# Nanobody design against a Nitrososphaerota chalcone/stilbene synthase C-terminal domain-containing protein

Target sequence: MSFENLRLLKQKMPREYEKIKIWGFHTAGKRFVDYITQKCRIEKSQAKLTYDLMRETGNTGAVSSLQFMKKVVDKKLLSQNSLGCFFDYGWEGVNLLPFKKL

Starting nanobody (numbered sequentially, like the target): QVQLVESGGGLVQVGGSLRLSCVVSGSALGVIHMGWYRQAPGKRREMVADIDIFGIAEYAGSVKGRFTISRDNAKKTSYLQMNNVKPEDTGVYYCRLDADRDYWGQGTQVTVSS

Modelled complex:
């Protein structure tokens, strides 16, 4: 999904957007995550797990969606009524991978 | 290896137009910006135009309204459309990719003649 898909999610499904409490990022480092969170107006507290994972790997490690989601489950960071969302990117753009507690 | 190859430079008359292209080969991680910089003889390299991963463009004041940056993600290409060129636009134009590290092209000469 592209950046336009995030804008459309906010616009057309604001209740679902408001349920996103945890943001994860596929990252090439702190600069990338800082840029994305600033531009998308995501509070750094909502991305805390991504920053913590980068810190554990020396602030240069890539964080996969699977690794991130496993950590969310292991640390019990989502409630039944909350969503997480993972920012994945490539040359075709930015993809959003929403997920929830089952 | 990541390589940036510029093309489209050359001689252009004052008031004319020219389109620069920058093709990225290889795989860069964490691409935030693609940009164009220029350097005239005896001057520092300066930012001309920049476009981020979200398609938001920024321009140097001296080119705003005359130049347009765009990107084609499928072709891994950045474009600089230069319209209504002026003598002060003369210089070597460099493509930049702001990613896991800075990547720069070799540069392409643009010469504006009266």
């Amino acid at each position: 999904m592209s950046f336009e898909n995030l804008r459309l999610l906010k616009q057309k499904m604001p209740r679902e957007y408001e349920k996103i409490k945890i943001w994860g990022f596929h990252t090439a480092g702190k600069r990338f995550v800082d840029y994305i969170t600033q531009k998308c107006r995501i509070e750094k507290s909502q991305a805390k797990l991504t920053y913590d994972l980068m810190r554990e790997t020396g602030n240069t490690g890539a964080v996969s969606s699977l690794q991130f989601m496993k950590k969310v489950v292991d640390k019990k960071l989502l409630s039944q009524n909350s969503l997480g969302c993972f920012f994945d990117y490539g040359w075709e753009g930015v993809n959003l991978l929403p997920f929830k507690k089952l | 290896q990541v390589q940036l190859v510029e093309s489209g430079g050359g001689l252009v008359q004052v008031g004319g137009s020219l389109r620069l292209s920058c093709v990225v080969s290889g795989s860069a991680l964490g691409v935030i910006h693609m940009g164009w910089y220029r350097q005239a003889p005896g001057k520092r390299r300066e930012m001309v135009a920049d476009i981020d991963i979200f398609g938001i463009a920024e321009y140097a004041g001296s080119v705003k309204g005359r130049f347009t940056i765009s990107r084609d993600n499928a072709k891994k290409t950045s474009y600089l459309q230069m319209n209504n060129v002026k003598p002060e636009d003369t210089g070597v134009y460099y493509c930049r990719l702001d990613a896991d590290r800075d990547y720069w092209g070799q540069g392409t000469q643009v010469t504006v003649s009266s």

All structures and binding outcomes here were computed by structure prediction, not measured.

## 1. Ile56 to Asp

Changing Ile56 to Asp in CDR2 made predicted binding stronger. The isoleucine had made no lasting contact, whereas the aspartate formed salt bridges with target Arg7 and Lys39, and binder Asp52 also paired with Lys39. Matching this basic patch probably outweighed the loss of a backbone hydrogen bond from binder Gly30 to target Tyr89. This mutant became the working design.

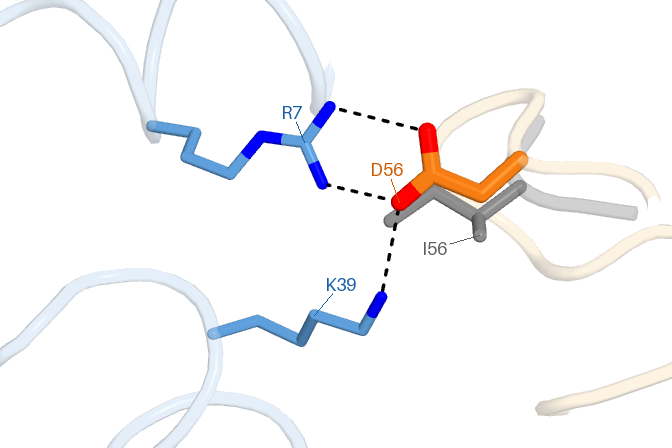
Ile56 to Asp beside target Arg7 and Lys39, with the old side chain gray, the new one orange and target residues blue. Only one of the repeated predictions is pictured each time, with dashes for its possible hydrogen bonds; only those that persist from model to model count as bonds in the text.

## 2. Ile32 to Asn

With Ile32 to Asn in CDR1, predicted binding was far weaker. Ile32 had rested against target Arg31, Phe32 and Tyr35, a largely aromatic helical surface that probably suits a polar amide poorly. The mutant could not be placed reliably and was dropped.

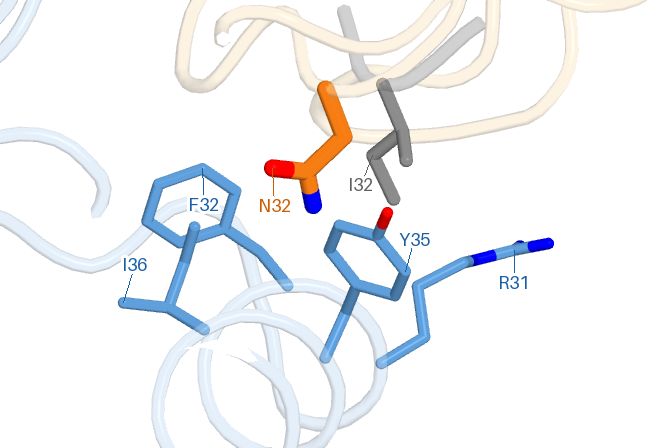
Ile32 to Asn near target Arg31, Phe32, Tyr35 and Ile36.

## 3. Phe54 to Tyr

Replacing Phe54 with Tyr in CDR2 weakened predicted binding sharply. The phenylalanine had nestled among the target's helical residues Phe3, Arg7, Tyr35, Ile36, Lys39 and Cys40. The added hydroxyl may have lacked room or a polar partner, though the mutant's position was too uncertain to tell. Phe54 stayed.

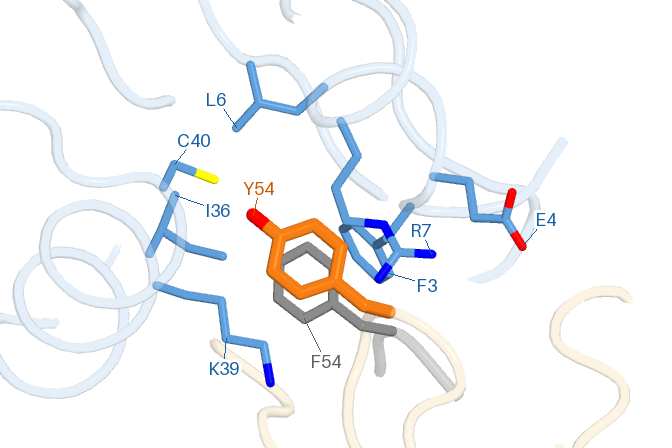
Phe54 to Tyr among target Phe3, Arg7, Ile36, Lys39 and Cys40.

## 4. Gly30 to Met and Val31 to Pro

The CDR1 substitutions Gly30 to Met and Val31 to Pro gave stronger predicted binding. Glycine had only grazed the target, but methionine reached its aromatic Phe3, Tyr89 and Trp91. Proline kept valine's contact with Trp91, and binder Ala28 gained a backbone hydrogen bond to that residue, while binder Met34 and Asn73 lost interactions with it.

Added hydrophobic burial and a stiffer loop could both have helped, and their shares were not separable. Both substitutions entered the working design.

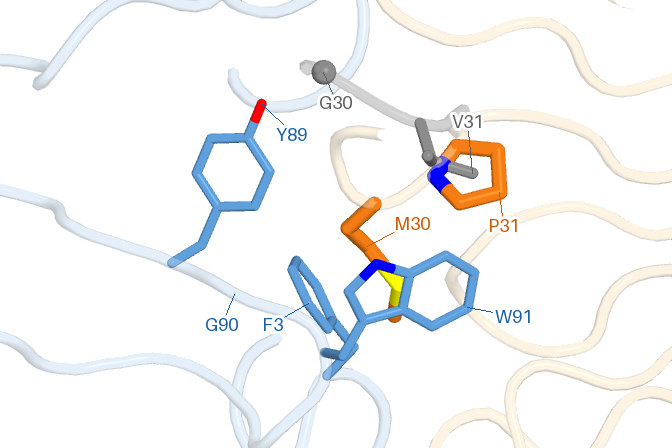
Gly30 to Met and Val31 to Pro by target Phe3, Tyr89, Gly90 and Trp91, with the old binder overlaid on the new pose.

## 5. Ile32 to Phe and Ile53 to Ala

Predicted binding was weaker when Ile32 to Phe in CDR1 was combined with Ile53 to Ala in CDR2. The new ring kept contact with target Phe32 and Tyr35 and added Arg31, while Ala53 still touched target Phe3 but lost Tyr35. An awkward ring or a gap left by alanine could have been responsible. Neither was kept.

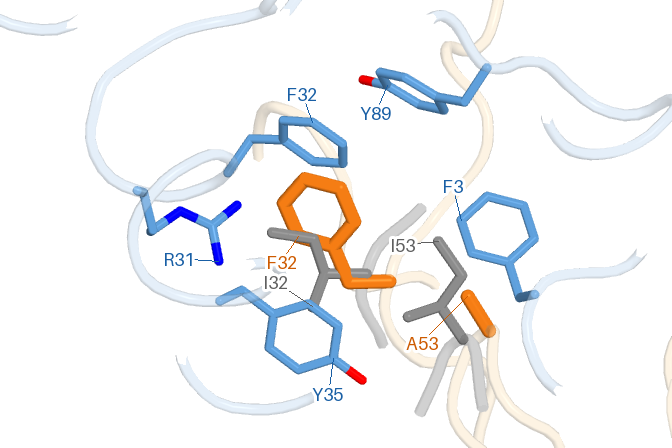
Ile32 to Phe and Ile53 to Ala near target Phe3, Arg31, Phe32 and Tyr35.

## 6. Phe54 to Leu and Asp98 to Asn

Pairing Phe54 to Leu with Asp98 to Asn in CDR3 left predicted binding much weaker. Leucine retained target Phe3, Ile36 and Lys39 but lost Arg7, Tyr35 and Cys40. At binder position 98, the salt bridge to target Arg31 became a neutral hydrogen bond. This discarded mutant alone could not show which loss mattered.

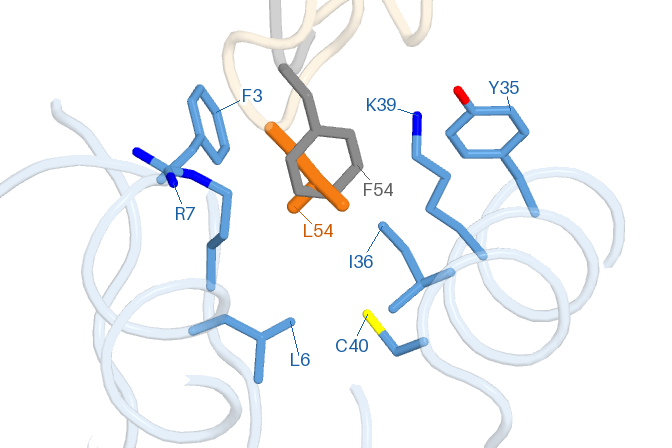
Phe54 to Leu among target Phe3, Arg7, Tyr35, Ile36, Lys39 and Cys40.

## 7. Leu29 to Phe

Leu29 to Phe in CDR1 left predicted binding about the same. Both side chains leaned on Ala28 in a target loop, so the ring apparently found little extra surface to cover. The working design kept leucine.

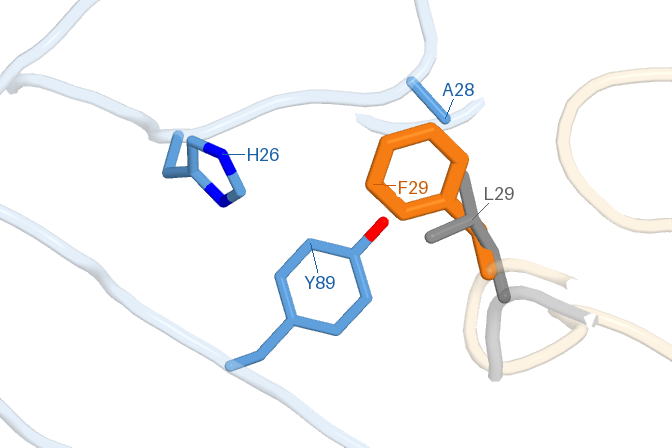
Leu29 to Phe near target His26, Ala28 and Tyr89.

## 8. Ile53 to Thr and Phe54 to Leu

A mutant carrying Ile53 to Thr and Phe54 to Leu was predicted to bind far more weakly. Threonine traded target Phe3 and Tyr35 for Phe32, leucine again missed Arg7, Tyr35 and Cys40, and binder Met30 lost target Phe3. Reduced hydrophobic coverage was a likely cause, although neither substitution was isolated. Both were dropped.

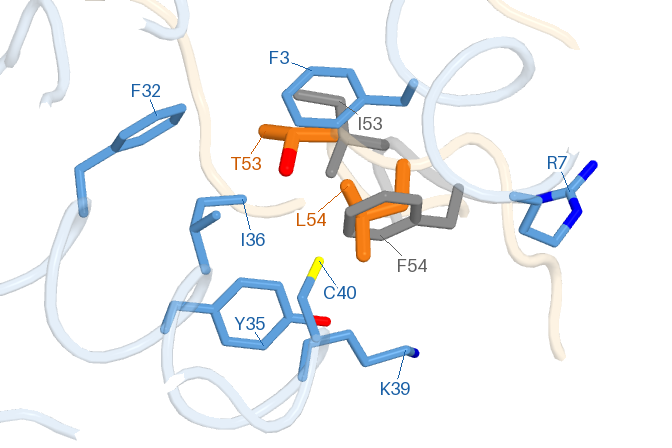
Ile53 to Thr and Phe54 to Leu by target Phe3, Phe32, Tyr35, Ile36 and Lys39.

## 9. Asp100 to Glu

Exchanging Asp100 for Glu in CDR3 made no appreciable difference to predicted binding. Neither acid engaged the target consistently, so the extra length seemingly had nothing to reach. Aspartate remained.

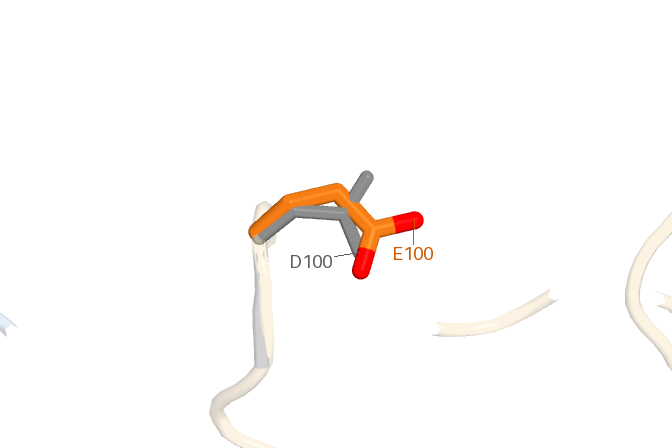
Asp100 to Glu, with no target residue close enough to draw.

## 10. Phe54 to Gln

Phe54 to Gln produced far weaker predicted binding. No dependable arrangement of the complex emerged, and the mutant was set aside. A flexible, polar amide was presumably a poor replacement for a ring lying against target Phe3, Tyr35 and Ile36.

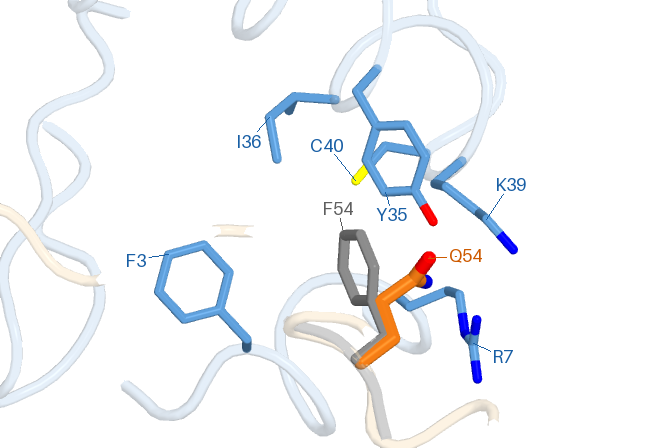
Phe54 to Gln, overlaid on the earlier pose, among target Phe3, Arg7, Tyr35, Ile36, Lys39 and Cys40.

## 11. Met30 to Gly and Asp56 to Ile

Reverting Met30 to Gly and Asp56 to Ile made predicted binding much weaker. Position 30 gave up target Phe3, Tyr89 and Trp91, and the CDR2 salt bridges to target Arg7 and Lys39 disappeared. Binder Pro31 was still present, so it evidently could not make up for the combined loss. Met30 and Asp56 were retained.

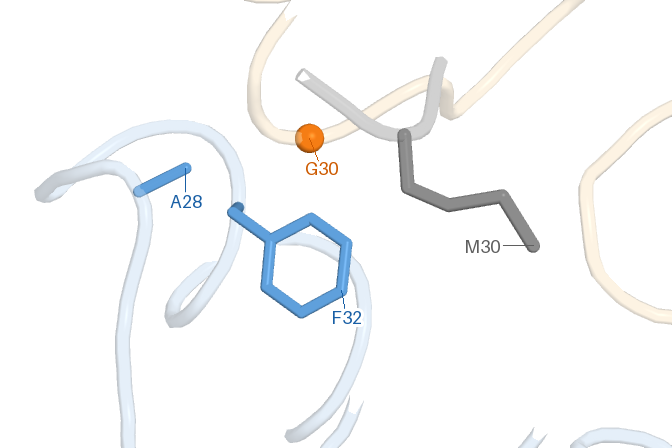
Met30 to Gly near target Ala28 and Phe32, with the old binder overlaid on the new pose.

## 12. Asp98 to Asn

On its own, Asp98 to Asn left predicted binding essentially unchanged, and it was not adopted. The salt bridge to target Arg31 vanished without a stable replacement, suggesting that it contributed little. That pointed to Phe54 to Leu as the main liability in mutant 6.

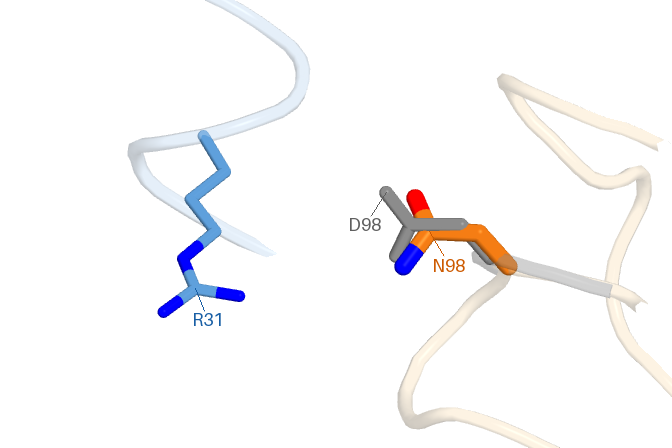
Asp98 to Asn beside target Arg31.

## 13. Phe54 to Pro

With Phe54 changed to Pro, predicted binding became far weaker. Proline reached only target Phe3 and Lys39, while binder Met30 lost target Phe3 and binder Asp56 lost its bridge to target Arg7. The small ring probably underfilled the site and may have distorted CDR2. It was rejected.

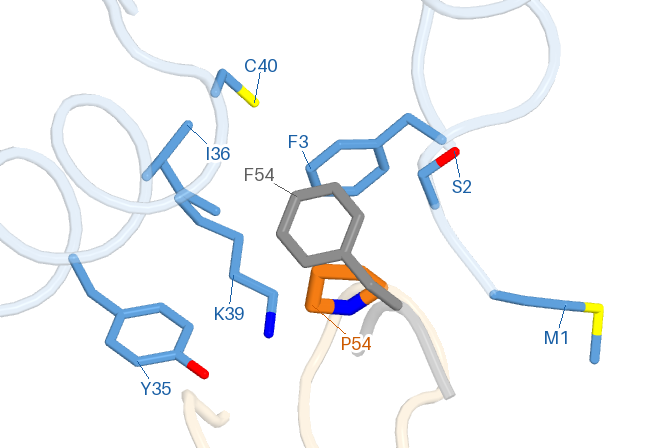
Phe54 to Pro near target Phe3, Tyr35, Ile36, Lys39 and Cys40.

## 14. Asp52 to Ser and Asp56 to Gly

Together, Asp52 to Ser and Asp56 to Gly in CDR2 weakened predicted binding greatly. Asp52 had hydrogen-bonded to target Tyr35 and paired with Lys39, and Asp56 had bridged target Arg7 and Lys39. The mutant had no trustworthy placement, plausibly because the basic patch lost both acidic partners. Both aspartates stayed.

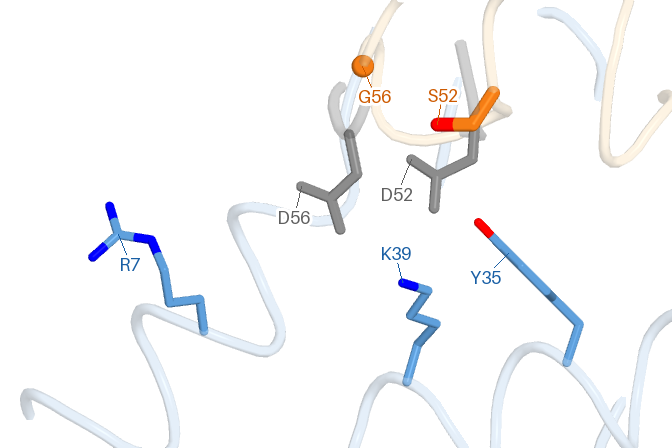
Asp52 to Ser and Asp56 to Gly near target Arg7, Tyr35 and Lys39.

## 15. Ile53 to Leu

Predicted binding held roughly level with Ile53 to Leu. Leucine kept target Phe3 and exchanged Tyr35 for Ile36, suggesting that similar hydrophobic bulk mattered more here than exact branching. The working design kept isoleucine.

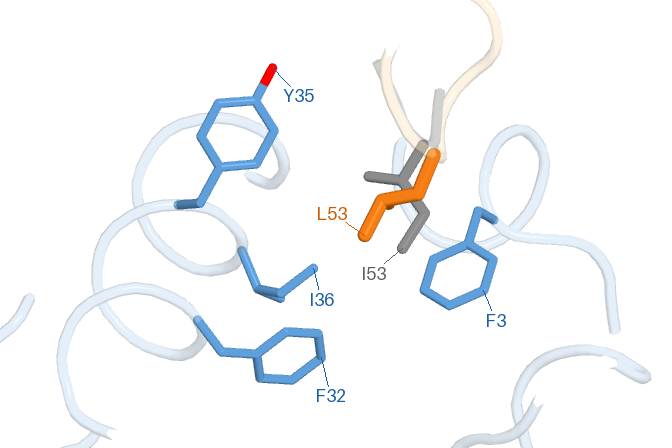
Ile53 to Leu near target Phe3, Phe32, Tyr35 and Ile36.

## 16. Ala28 to Leu and Phe54 to Val

Combining Ala28 to Leu in CDR1 with Phe54 to Val gave much weaker predicted binding. Binder position 28 kept its backbone hydrogen bond to target Trp91, but valine touched only target Phe3 and Lys39. The other results at position 54 made valine the likelier cause, though it was not tested alone. Neither was carried forward.

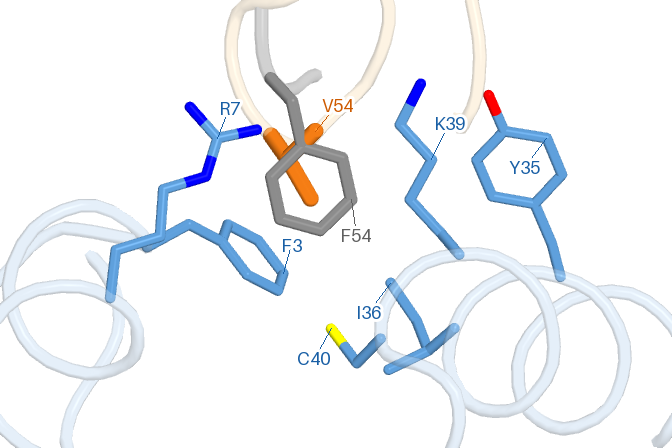
Phe54 to Val among target Phe3, Arg7, Tyr35, Ile36, Lys39 and Cys40.

## 17. Phe54 to Met

Substituting Met for Phe54 weakened predicted binding, though less than the earlier replacements there. Methionine held target Phe3, Arg7 and Lys39 but lost Tyr35, Ile36 and Cys40. Its long, nonpolar chain seemed to stand in only partly for the broad ring, so Phe54 remained.

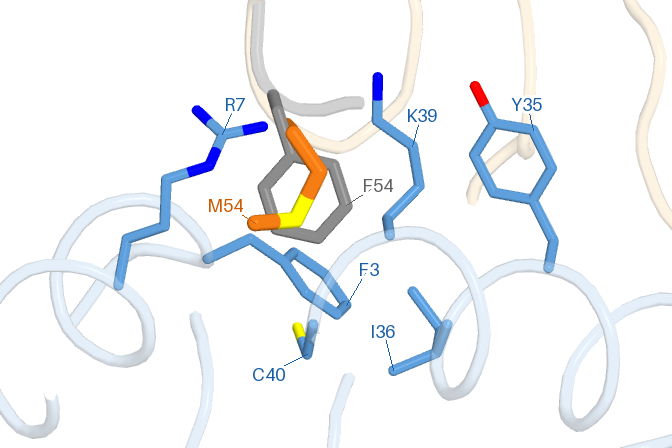
Phe54 to Met among target Phe3, Arg7, Tyr35, Ile36, Lys39 and Cys40.

## 18. Asp52 to Phe

Asp52 to Phe resulted in far weaker predicted binding. Phenylalanine could supply neither the hydrogen bond to target Tyr35 nor the charge facing Lys39, and its bulk may have crowded the interface. The modelled complex was too uncertain to distinguish these causes. Asp52 was kept.

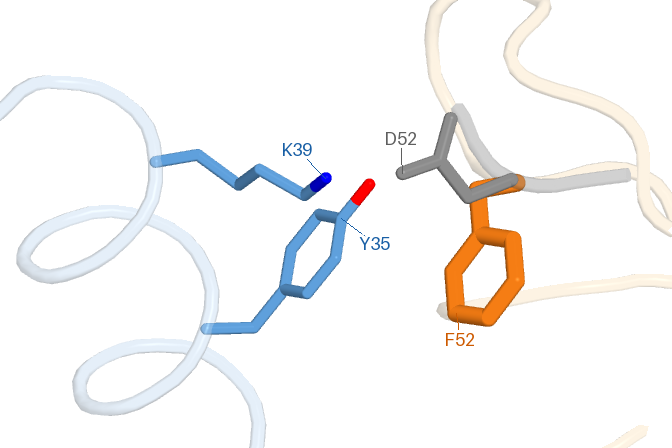
Asp52 to Phe beside target Tyr35 and Lys39.

## 19. Leu29 to Phe and Ala99 to Leu

Predicted binding was stronger with Leu29 to Phe in CDR1 and Ala99 to Leu in CDR3. This time Phe29 spread from target Ala28 onto His26, Thr27 and Tyr89. Leu99 also met target Ala28, where alanine had merely brushed Arg31. The backbone hydrogen bond to target Trp91 shifted from binder Ala28 to Ser27.

The gain came although binder Met30 lost target Tyr89, binder Asp52 lost its bridge to target Lys39, and binder Arg96 approached the like-charged target Arg31. Since Phe29 alone had been neutral, Leu99 probably helped, either directly or by letting the ring settle differently. Both joined the working design.

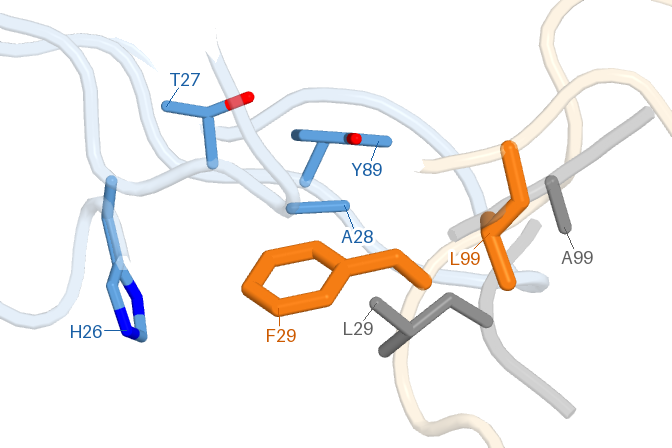
Leu29 to Phe and Ala99 to Leu by target His26, Thr27, Ala28 and Tyr89.

## The best design and what the target favors

Mutant 19 was the best overall, with a confidently modelled interface and far stronger predicted binding than the starting nanobody. It carried Leu29 to Phe, Gly30 to Met, Val31 to Pro, Ile56 to Asp and Ala99 to Leu.

Final sequence: QVQLVESGGGLVQVGGSLRLSCVVSGSAFMPIHMGWYRQAPGKRREMVADIDIFGDAEYAGSVKGRFTISRDNAKKTSYLQMNNVKPEDTGVYYCRLDLDRDYWGQGTQVTVSS

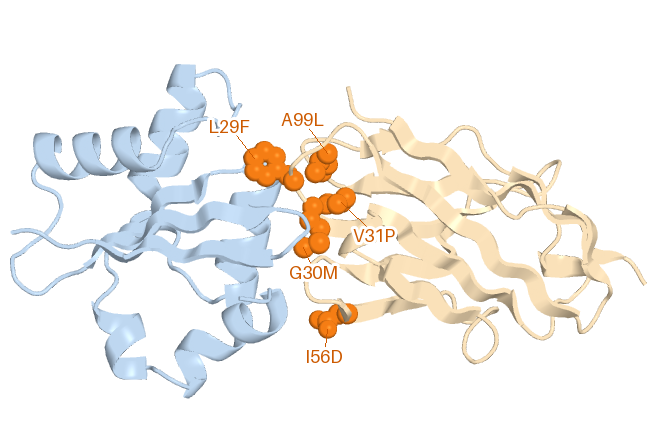
The final complex, with the target pale blue, the binder pale orange and side chains that differ from the start as orange spheres.

The predictions favored phenylalanine at binder position 54, filling the site around target Phe3, Tyr35 and Ile36, supported by medium-sized aliphatic side chains at binder positions 32 and 53. Beside this core, they favored Asp52 hydrogen-bonding to target Tyr35 and Asp56 facing the basic patch, where its bridge to target Arg7 persisted in the final design.

They also favored hydrophobic coverage of target Phe3 and Trp91 by binder Met30 with Pro31, and of the surface around target Ala28 by binder Phe29 with Leu99. Conservative changes at binder positions 98 and 100 mattered little. On these predictions, the changes to avoid were replacing Phe54, even with tyrosine, putting a polar amide at 32, putting a bulky ring at 52, and removing both CDR2 aspartates.